Researcher: What is the target, and where is the site?

Modeller: It is a STAS/SEC14 domain-containing protein from Maricaulis, possibly just one domain. The site lies toward its N-terminus, where a helix meets strands and loops.

Researcher: The binder is a nanobody, numbered sequentially along its chain.

Target: MEGVDMRIHGSVLEIRTEGERTHANGSSAANTFESFLLAMDPPGVLFDIRGAHYVFSDLEWQERARSLARMCQGRLMTVVDREDQSEQTRAVLDIHTERGGRGRAFRSRAKALEWMRDMLAQA

Starting nanobody: DVQLVESGGGLVQAGGSLGLSCAASGTLFLVLRTGWYRQAPGKQREMVATSNVFGRKTYADSAKGRFTISRDNAKNTVYLQMNSLKPEDTAVYYCNYLWFAGPFTMKDYWGQGTQVTVSS

A model of the two together, with the target as the first chain:
């Protein structure tokens, strides 16, 4: 466990989650993630959730999605997901784009990073 | 395993300039933020200028337009060019490196400090 890894790849802060994910075990990671955002102020964030199995109620998903969108407001966001995770991905990306953010889902980490590199170079 | 050495301080007349440098020794994987802080006697340490891993620079209001932070990644050295110095800039100046030490771990490293004294 903890099932969360954090990497810095170029201009992107990458978060990878694996294993069974509950709302409880995500709270500590969220606090640390916010601290890194304050320190780095990264222009882009990538969430790789392909290895994760979320055990979340609908309410817990709404809370997580709003929290992630708030923390990533103003940043380029990608989610790398499996097909059976598209609802989780949509919950986050819909809020992010409603707030004027740029974001997109990918099935491939490499394609996500390539797209982010291209998008961040346009700024 | 990381040591920071500040240099470049000293005594200067108001209106003058000083350049500070801070060299980091040891193995650094990724520096998330580096910067300069200062502490006058009887006051709390305050931020002067920072530069993050992506090159974004932040300055205290008292430093804007007079001070410039820069970094030489090849030498693991951060610089502070201070122009138009005022007696109020008198302080011990400390460099700081905030280092990515691994997943969910950041570490601060601080230099020993270098005295800057600005006389009227």
């Amino acid at each position: 466990m903890e099932g969360v890894d954090m990497r810095i790849h170029g201009s992107v802060l990458e978060i990878r989650t694996e294993g069974e994910r509950t709302h409880a075990n995500g709270s500590s990671a969220a606090n640390t993630f916010e601290s890194f955002l304050l320190a780095m102020d990264p222009p882009g964030v990538l969430f790789d959730i392909r290895g994760a199995h979320y055990v979340f109620s609908d309410l817990e998903w709404q809370e997580r999605a709003r929290s992630l969108a708030r923390m990533c407001q103003g940043r380029l966001m990608t989610v790398v997901d499996r097909e059976d995770q598209s609802e989780q991905t949509r919950a986050v990306l819909d809020i992010h784009t409603e707030r004027g953010g740029r974001g997109r889902a990918f099935r491939s980490r490499a394609k996500a990073l390539e797209w982010m590199r291209d998008m961040l170079a346009q700024a | 395993d990381v040591q920071l050495v500040e240099s470049g301080g000293g005594l200067v007349q108001a209106g003058g300039s000083l350049g500070l440098s801070c060299a980091a020794s040891g193995t650094l994987f990724l520096v998330l933020r580096t910067g300069w802080y200062r502490q006058a006697p009887g006051k709390q340490r305050e931020m002067v200028a920072t530069s993050n891993v992506f090159g974004r620079k932040t300055y205290a209001d008292s430093a804007k337009g007079r001070f410039t932070i820069s970094r030489d990644n090849a030498k693991n050295t951060v610089y502070l060019q201070m122009n138009s110095l005022k007696p109020e800039d008198t302080a011990v100046y400390y460099c700081n490196y905030l280092w990515f030490a691994g997943p969910f771990t950041m570490k601060d490293y601080w230099g020993q400090g270098t005295q800057v004294t600005v006389s009227s």

Modeller: All structures and effects on binding here are computed, from a model's assessment of the interface, and none is measured. Swapped residues are always the nanobody's, and those they touch are the target's.

Researcher: The first candidate has p.Leu98Arg and p.Phe100Pro in CDR3. Leu98 rests on Ala39, and Phe100 on Ile8 and Phe36.

Modeller: The model finds it less likely to bind than the start, with no reliable pose. A charge against a nonpolar patch, or proline's backbone constraint, may be responsible.

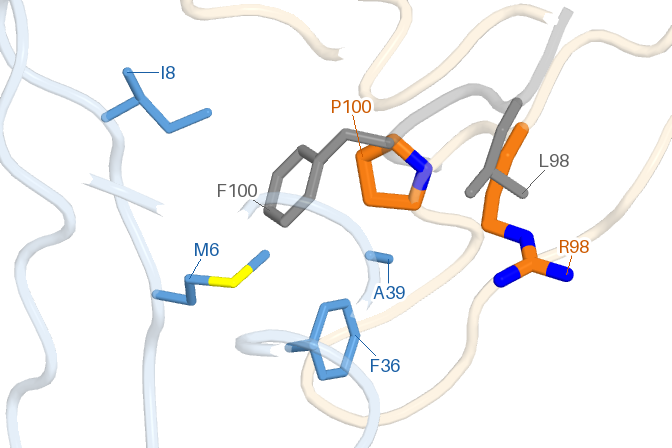
Swaps p.Leu98Arg and p.Phe100Pro near target Ile8, Phe36 and Ala39, with old side chains gray, new ones orange and target residues blue. These views use one predicted model apiece and draw its polar contacts as dashes; only those that persist from model to model count as bonds in the text.

Researcher: What about p.Phe100Pro with p.Met106Ile? Met106, also in CDR3, lies against Ser35 and Phe36.

Modeller: Binding is again less likely by the model, which cannot place the nanobody confidently. The shared proline is the suspect, though it never appears alone.

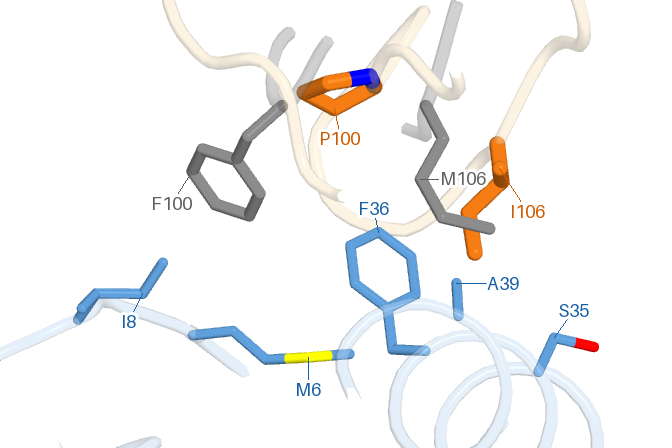
Swaps p.Phe100Pro and p.Met106Ile near target Ile8, Ser35 and Phe36.

Researcher: And p.Asn52Thr in CDR2? Asn52 contacts Met40 and hydrogen-bonds to its backbone.

Modeller: This one is more likely to bind, by the model, and becomes the baseline. Thr52 keeps both interactions. The binder's Val53 gains Ile8, while its Phe54 gains Ile8 and Val12 and leaves Asp41. Compact threonine may seat the loop closer to these hydrophobic residues.

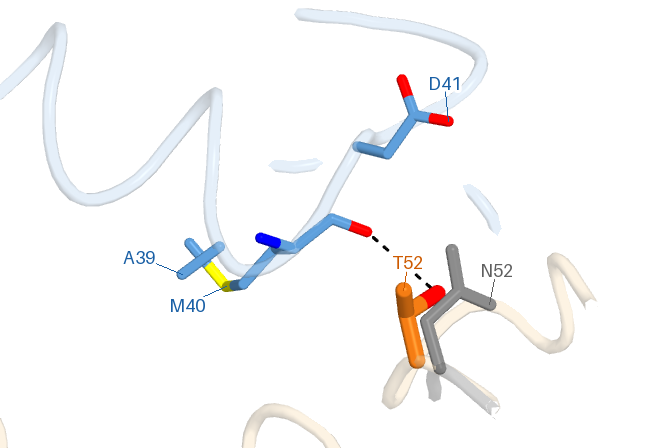
Swap p.Asn52Thr near target Ala39, Met40 and Asp41.

Researcher: Consider p.Phe54Tyr, p.Leu98Trp and p.Pro103Phe. CDR2's Phe54 nestles among Ile8, Ser11, Val12, Leu13, Met40, Pro42 and Pro43. Leu98 meets Ala39, and CDR3's Pro103 grazes Met1.

Modeller: The prediction makes it far less likely to bind, and no dependable pose emerges. All three add bulk, and tyrosine brings a hydroxyl to a mostly nonpolar pocket, so any could contribute.

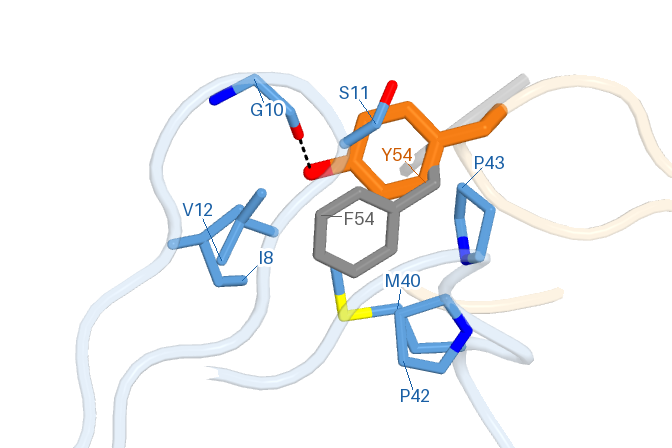
Swap p.Phe54Tyr near target Ile8, Val12, Met40 and Pro43.

Researcher: How about p.Phe100Ala with p.Pro103Gly? In this baseline Phe100 leans on Phe36, and Pro103 brushes Met1.

Modeller: The model rates the pair more likely to bind, so both carry forward. Ala100 and Gly103 touch those same partners lightly, and the binder's Phe104 gains Asp5. A trimmer, more flexible CDR3 may settle more easily.

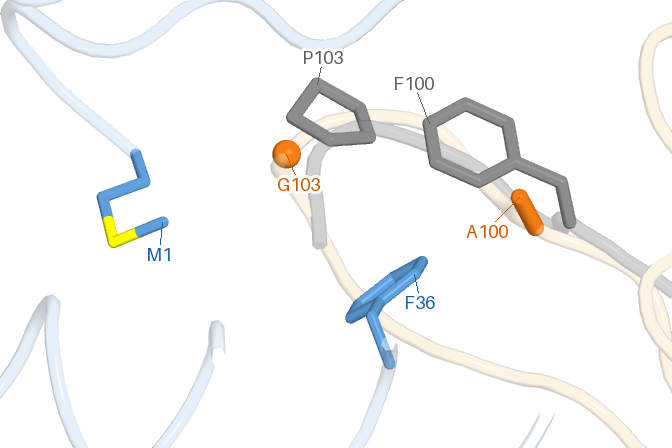
Swaps p.Phe100Ala and p.Pro103Gly near target Met1 and Phe36.

Researcher: Take p.Val53Ile, p.Trp99Met and p.Met106Ile. CDR2's Val53 touches Ile8 and Met40, CDR3's Trp99 has no stable partner, and Met106 meets Ser35 and Phe36.

Modeller: Together they make binding more likely in the model, giving a new baseline. Their partners are unchanged, while the binder's Leu30 loses Ile8 and its Phe104 loses Val4 and Asp5. Isoleucines may fit the nonpolar surface more snugly, but the contacts don't explain the gain.

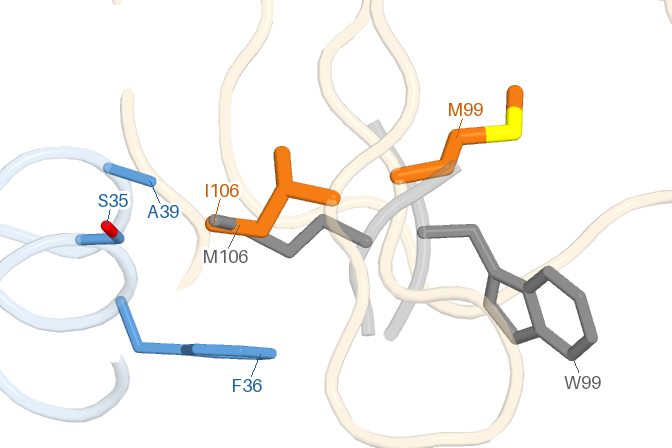
Swaps p.Met106Ile and p.Trp99Met near target Ser35, Phe36 and Ala39.

Researcher: What of p.Arg33Ile with p.Thr52Ile? CDR1's Arg33 hydrogen-bonds to the backbone of Leu38, and Thr52 to that of Met40.

Modeller: By the model, it is much less likely to bind, and its placement is uncertain. Isoleucine's side chain cannot hydrogen-bond, so two polar anchors may be lost at once.

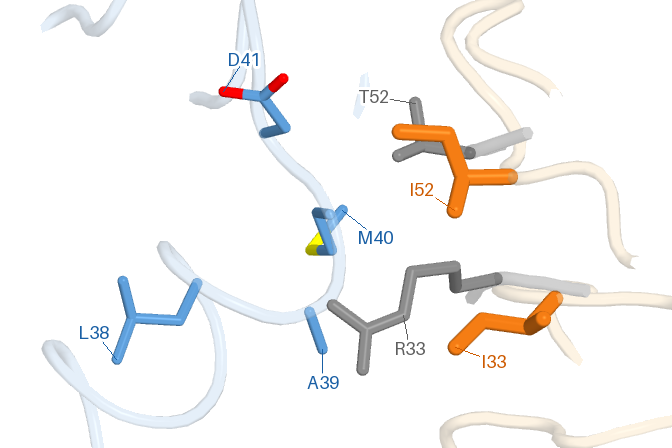
Swaps p.Arg33Ile and p.Thr52Ile near target Leu38 and Met40.

Researcher: Now p.Arg56Lys, p.Phe104Leu and p.Thr105Arg. CDR2's Arg56 lies against Asp41. In CDR3, Phe104 covers Met1, Met6, Thr32 and Phe36, and Thr105 skims Phe36.

Modeller: It is about as likely to bind, by the model, so the baseline stays. Lys56 forms a salt bridge with Asp41, Leu104 keeps only Phe36, and Arg105 still just skims it. Gains and losses may cancel, or these contacts may matter little.

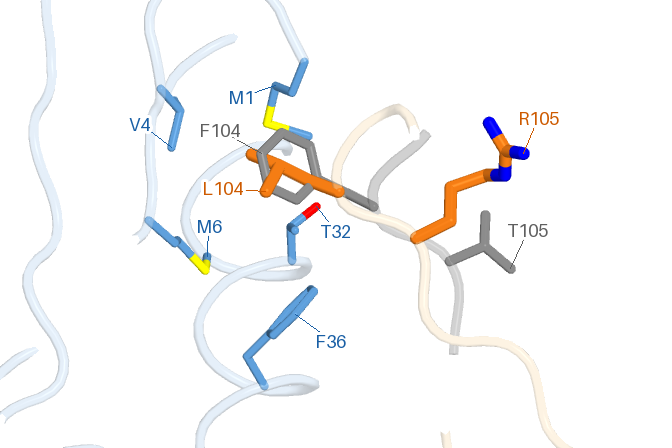
Swaps p.Phe104Leu and p.Thr105Arg near target Met1, Met6, Thr32 and Phe36.

Researcher: And p.Leu32Pro, p.Phe54Pro and p.Ile106Met? CDR1's Leu32 sits on Phe36, Ala39 and Met40, Phe54 occupies its pocket, and Ile106 meets Ser35 and Phe36.

Modeller: Predicted binding becomes far less likely, without a trustworthy pose. Earlier baselines accommodate Met106, so suspicion falls on the prolines, which remove hydrophobic bulk and may distort their loops.

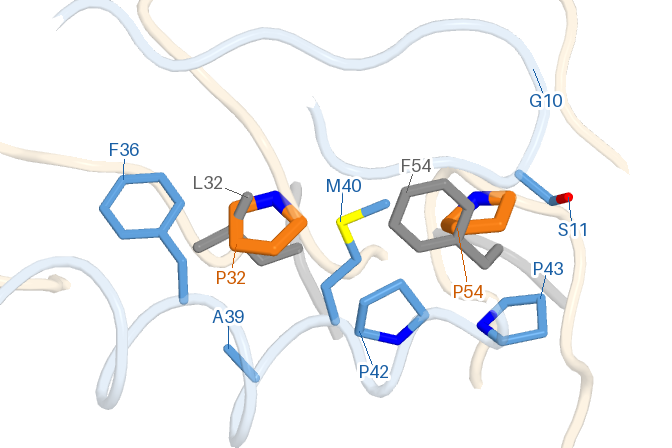
Swaps p.Leu32Pro and p.Phe54Pro near target Phe36, Ala39, Met40 and Pro43.

Researcher: What does p.Val31Ile do? Val31, in CDR1, makes no lasting target contact.

Modeller: The modelled likelihood of binding hardly moves, and the baseline stands. Ile31 finds no steady partner either, so its extra carbon presumably goes unused.

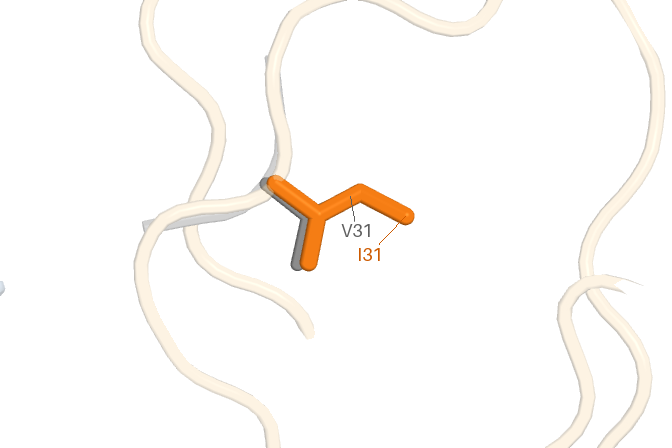
Swap p.Val31Ile, with no target residue near enough to draw.

Researcher: How do p.Thr52Ala, p.Ile53Val and p.Leu98Gly fare? Thr52 bonds to Met40's backbone, Ile53 touches Ile8 and Met40, and Leu98 meets Ala39.

Modeller: The model judges binding much less likely and settles on no pose. Val53 is tolerated in earlier baselines, which points toward the lost hydroxyl at 52 or the lost side chain at 98.

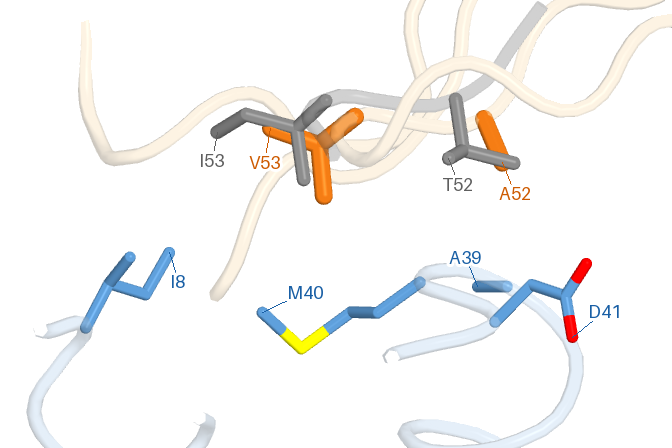
Swaps p.Thr52Ala and p.Ile53Val near target Ile8 and Met40.

Researcher: Consider p.Gly102Pro with p.Phe104Leu in CDR3. Gly102 has no steady partner, and Phe104 covers Met1, Met6, Thr32 and Phe36.

Modeller: It is roughly as likely to bind, in the model's view, and is not kept. Pro102 remains without a partner, while Leu104 reaches Met1, Val4, Met6 and Phe36. This patch seems not to require an aromatic ring.

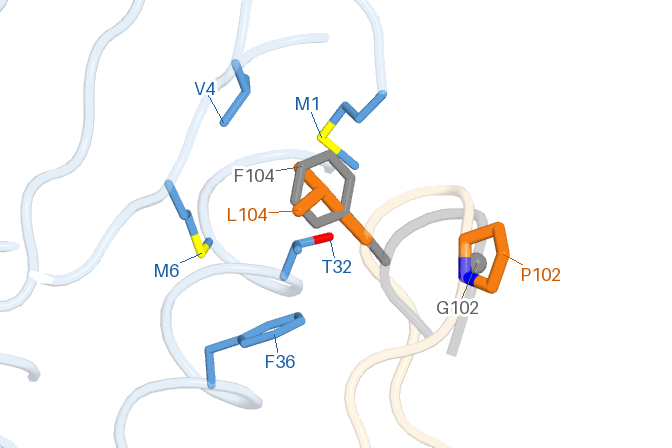
Swaps p.Gly102Pro and p.Phe104Leu near target Met1, Val4, Met6 and Phe36.

Researcher: And p.Arg33Gln, where arginine bonds to Leu38's backbone?

Modeller: The predicted chance of binding is essentially unchanged, as is the baseline. Gln33 bonds to Ala39's backbone instead, and the binder's Ile53 loses Ile8. A neutral hydrogen-bond donor apparently serves as well as a charged one.

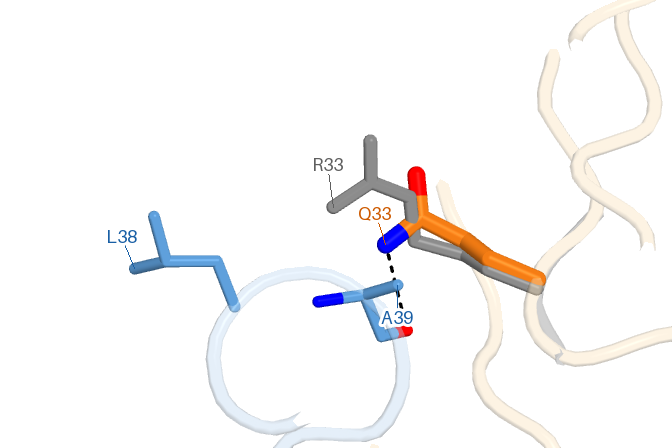
Swap p.Arg33Gln near target Leu38 and Ala39.

Researcher: What about p.Thr52Arg with p.Phe54Trp? Thr52 holds Met40, and Phe54 sits in the adjoining pocket.

Modeller: That candidate is far less likely to bind, by the model, which finds no convincing arrangement. Either larger side chain could crowd the place where CDR2 fits.

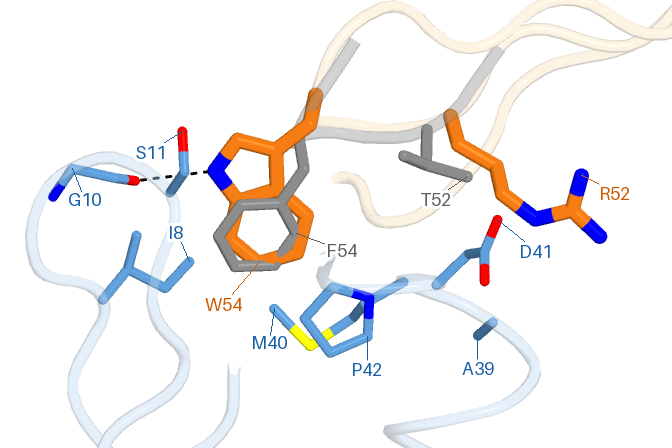
Swaps p.Thr52Arg and p.Phe54Trp near target Ile8, Ser11, Met40 and Pro42.

Researcher: And p.Ile53Leu? Ile53 spans Ile8 and Met40.

Modeller: Here the model calls binding much less likely. Leu53 keeps Ile8 but loses Met40, and the binder's Phe54 loses Leu13. Isoleucine and valine both branch next to the backbone, whereas leucine branches farther out, so shape probably matters.

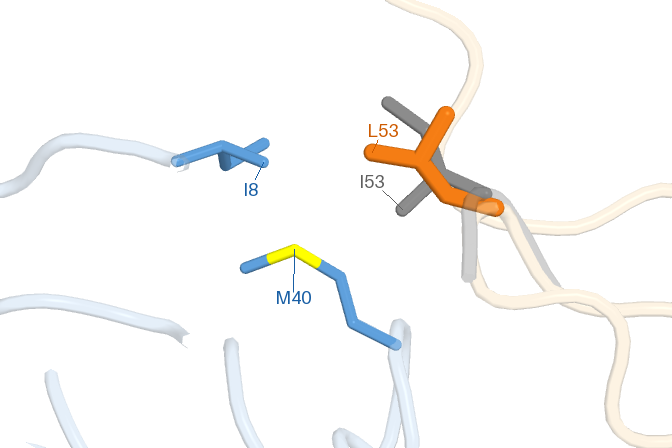
Swap p.Ile53Leu near target Ile8 and Met40.

Researcher: Which design comes out best overall?

Modeller: The baseline carrying p.Asn52Thr, p.Val53Ile, p.Trp99Met, p.Phe100Ala, p.Pro103Gly and p.Met106Ile. By the model it is far more likely to bind than the start, with a moderately confident interface.

Final nanobody: DVQLVESGGGLVQAGGSLGLSCAASGTLFLVLRTGWYRQAPGKQREMVATSTIFGRKTYADSAKGRFTISRDNAKNTVYLQMNSLKPEDTAVYYCNYLMAAGGFTIKDYWGQGTQVTVSS

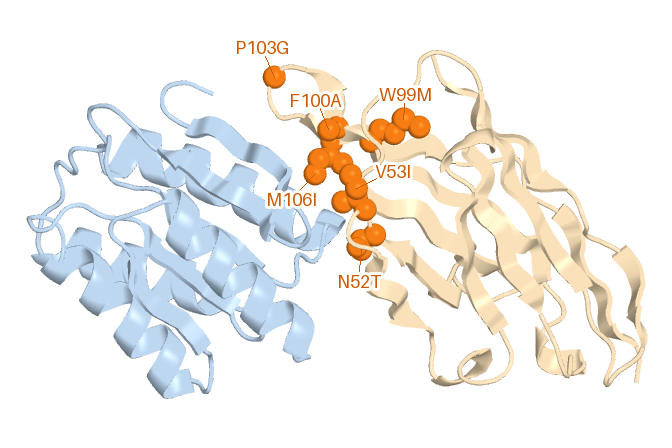
The whole final complex, with the target pale blue, the binder pale orange and side chains that differ from the start as orange spheres.

Researcher: What does this target want from a binder?

Modeller: The predictions favor a closely fitted CDR2: a small hydrogen-bonding threonine at 52 for target Met40, a beta-branched hydrophobe at 53 for Ile8 and Met40, and phenylalanine in the pocket at 54. Nonpolar binder residues at 32, 98, 104 and 106 cover the target helix around Phe36 and Ala39, and a hydrogen-bond donor at 33 reaches its backbone. Position 100 can be small, and 31, 102 and 105 appear tolerant.

The clearest thing to avoid is leucine at 53. On evidence from combined swaps only, the predictions also disfavor proline at 32, 54 or 100, bulkier residues at 52 or 54, removing polarity at 33 or 52, and arginine, tryptophan or glycine at 98.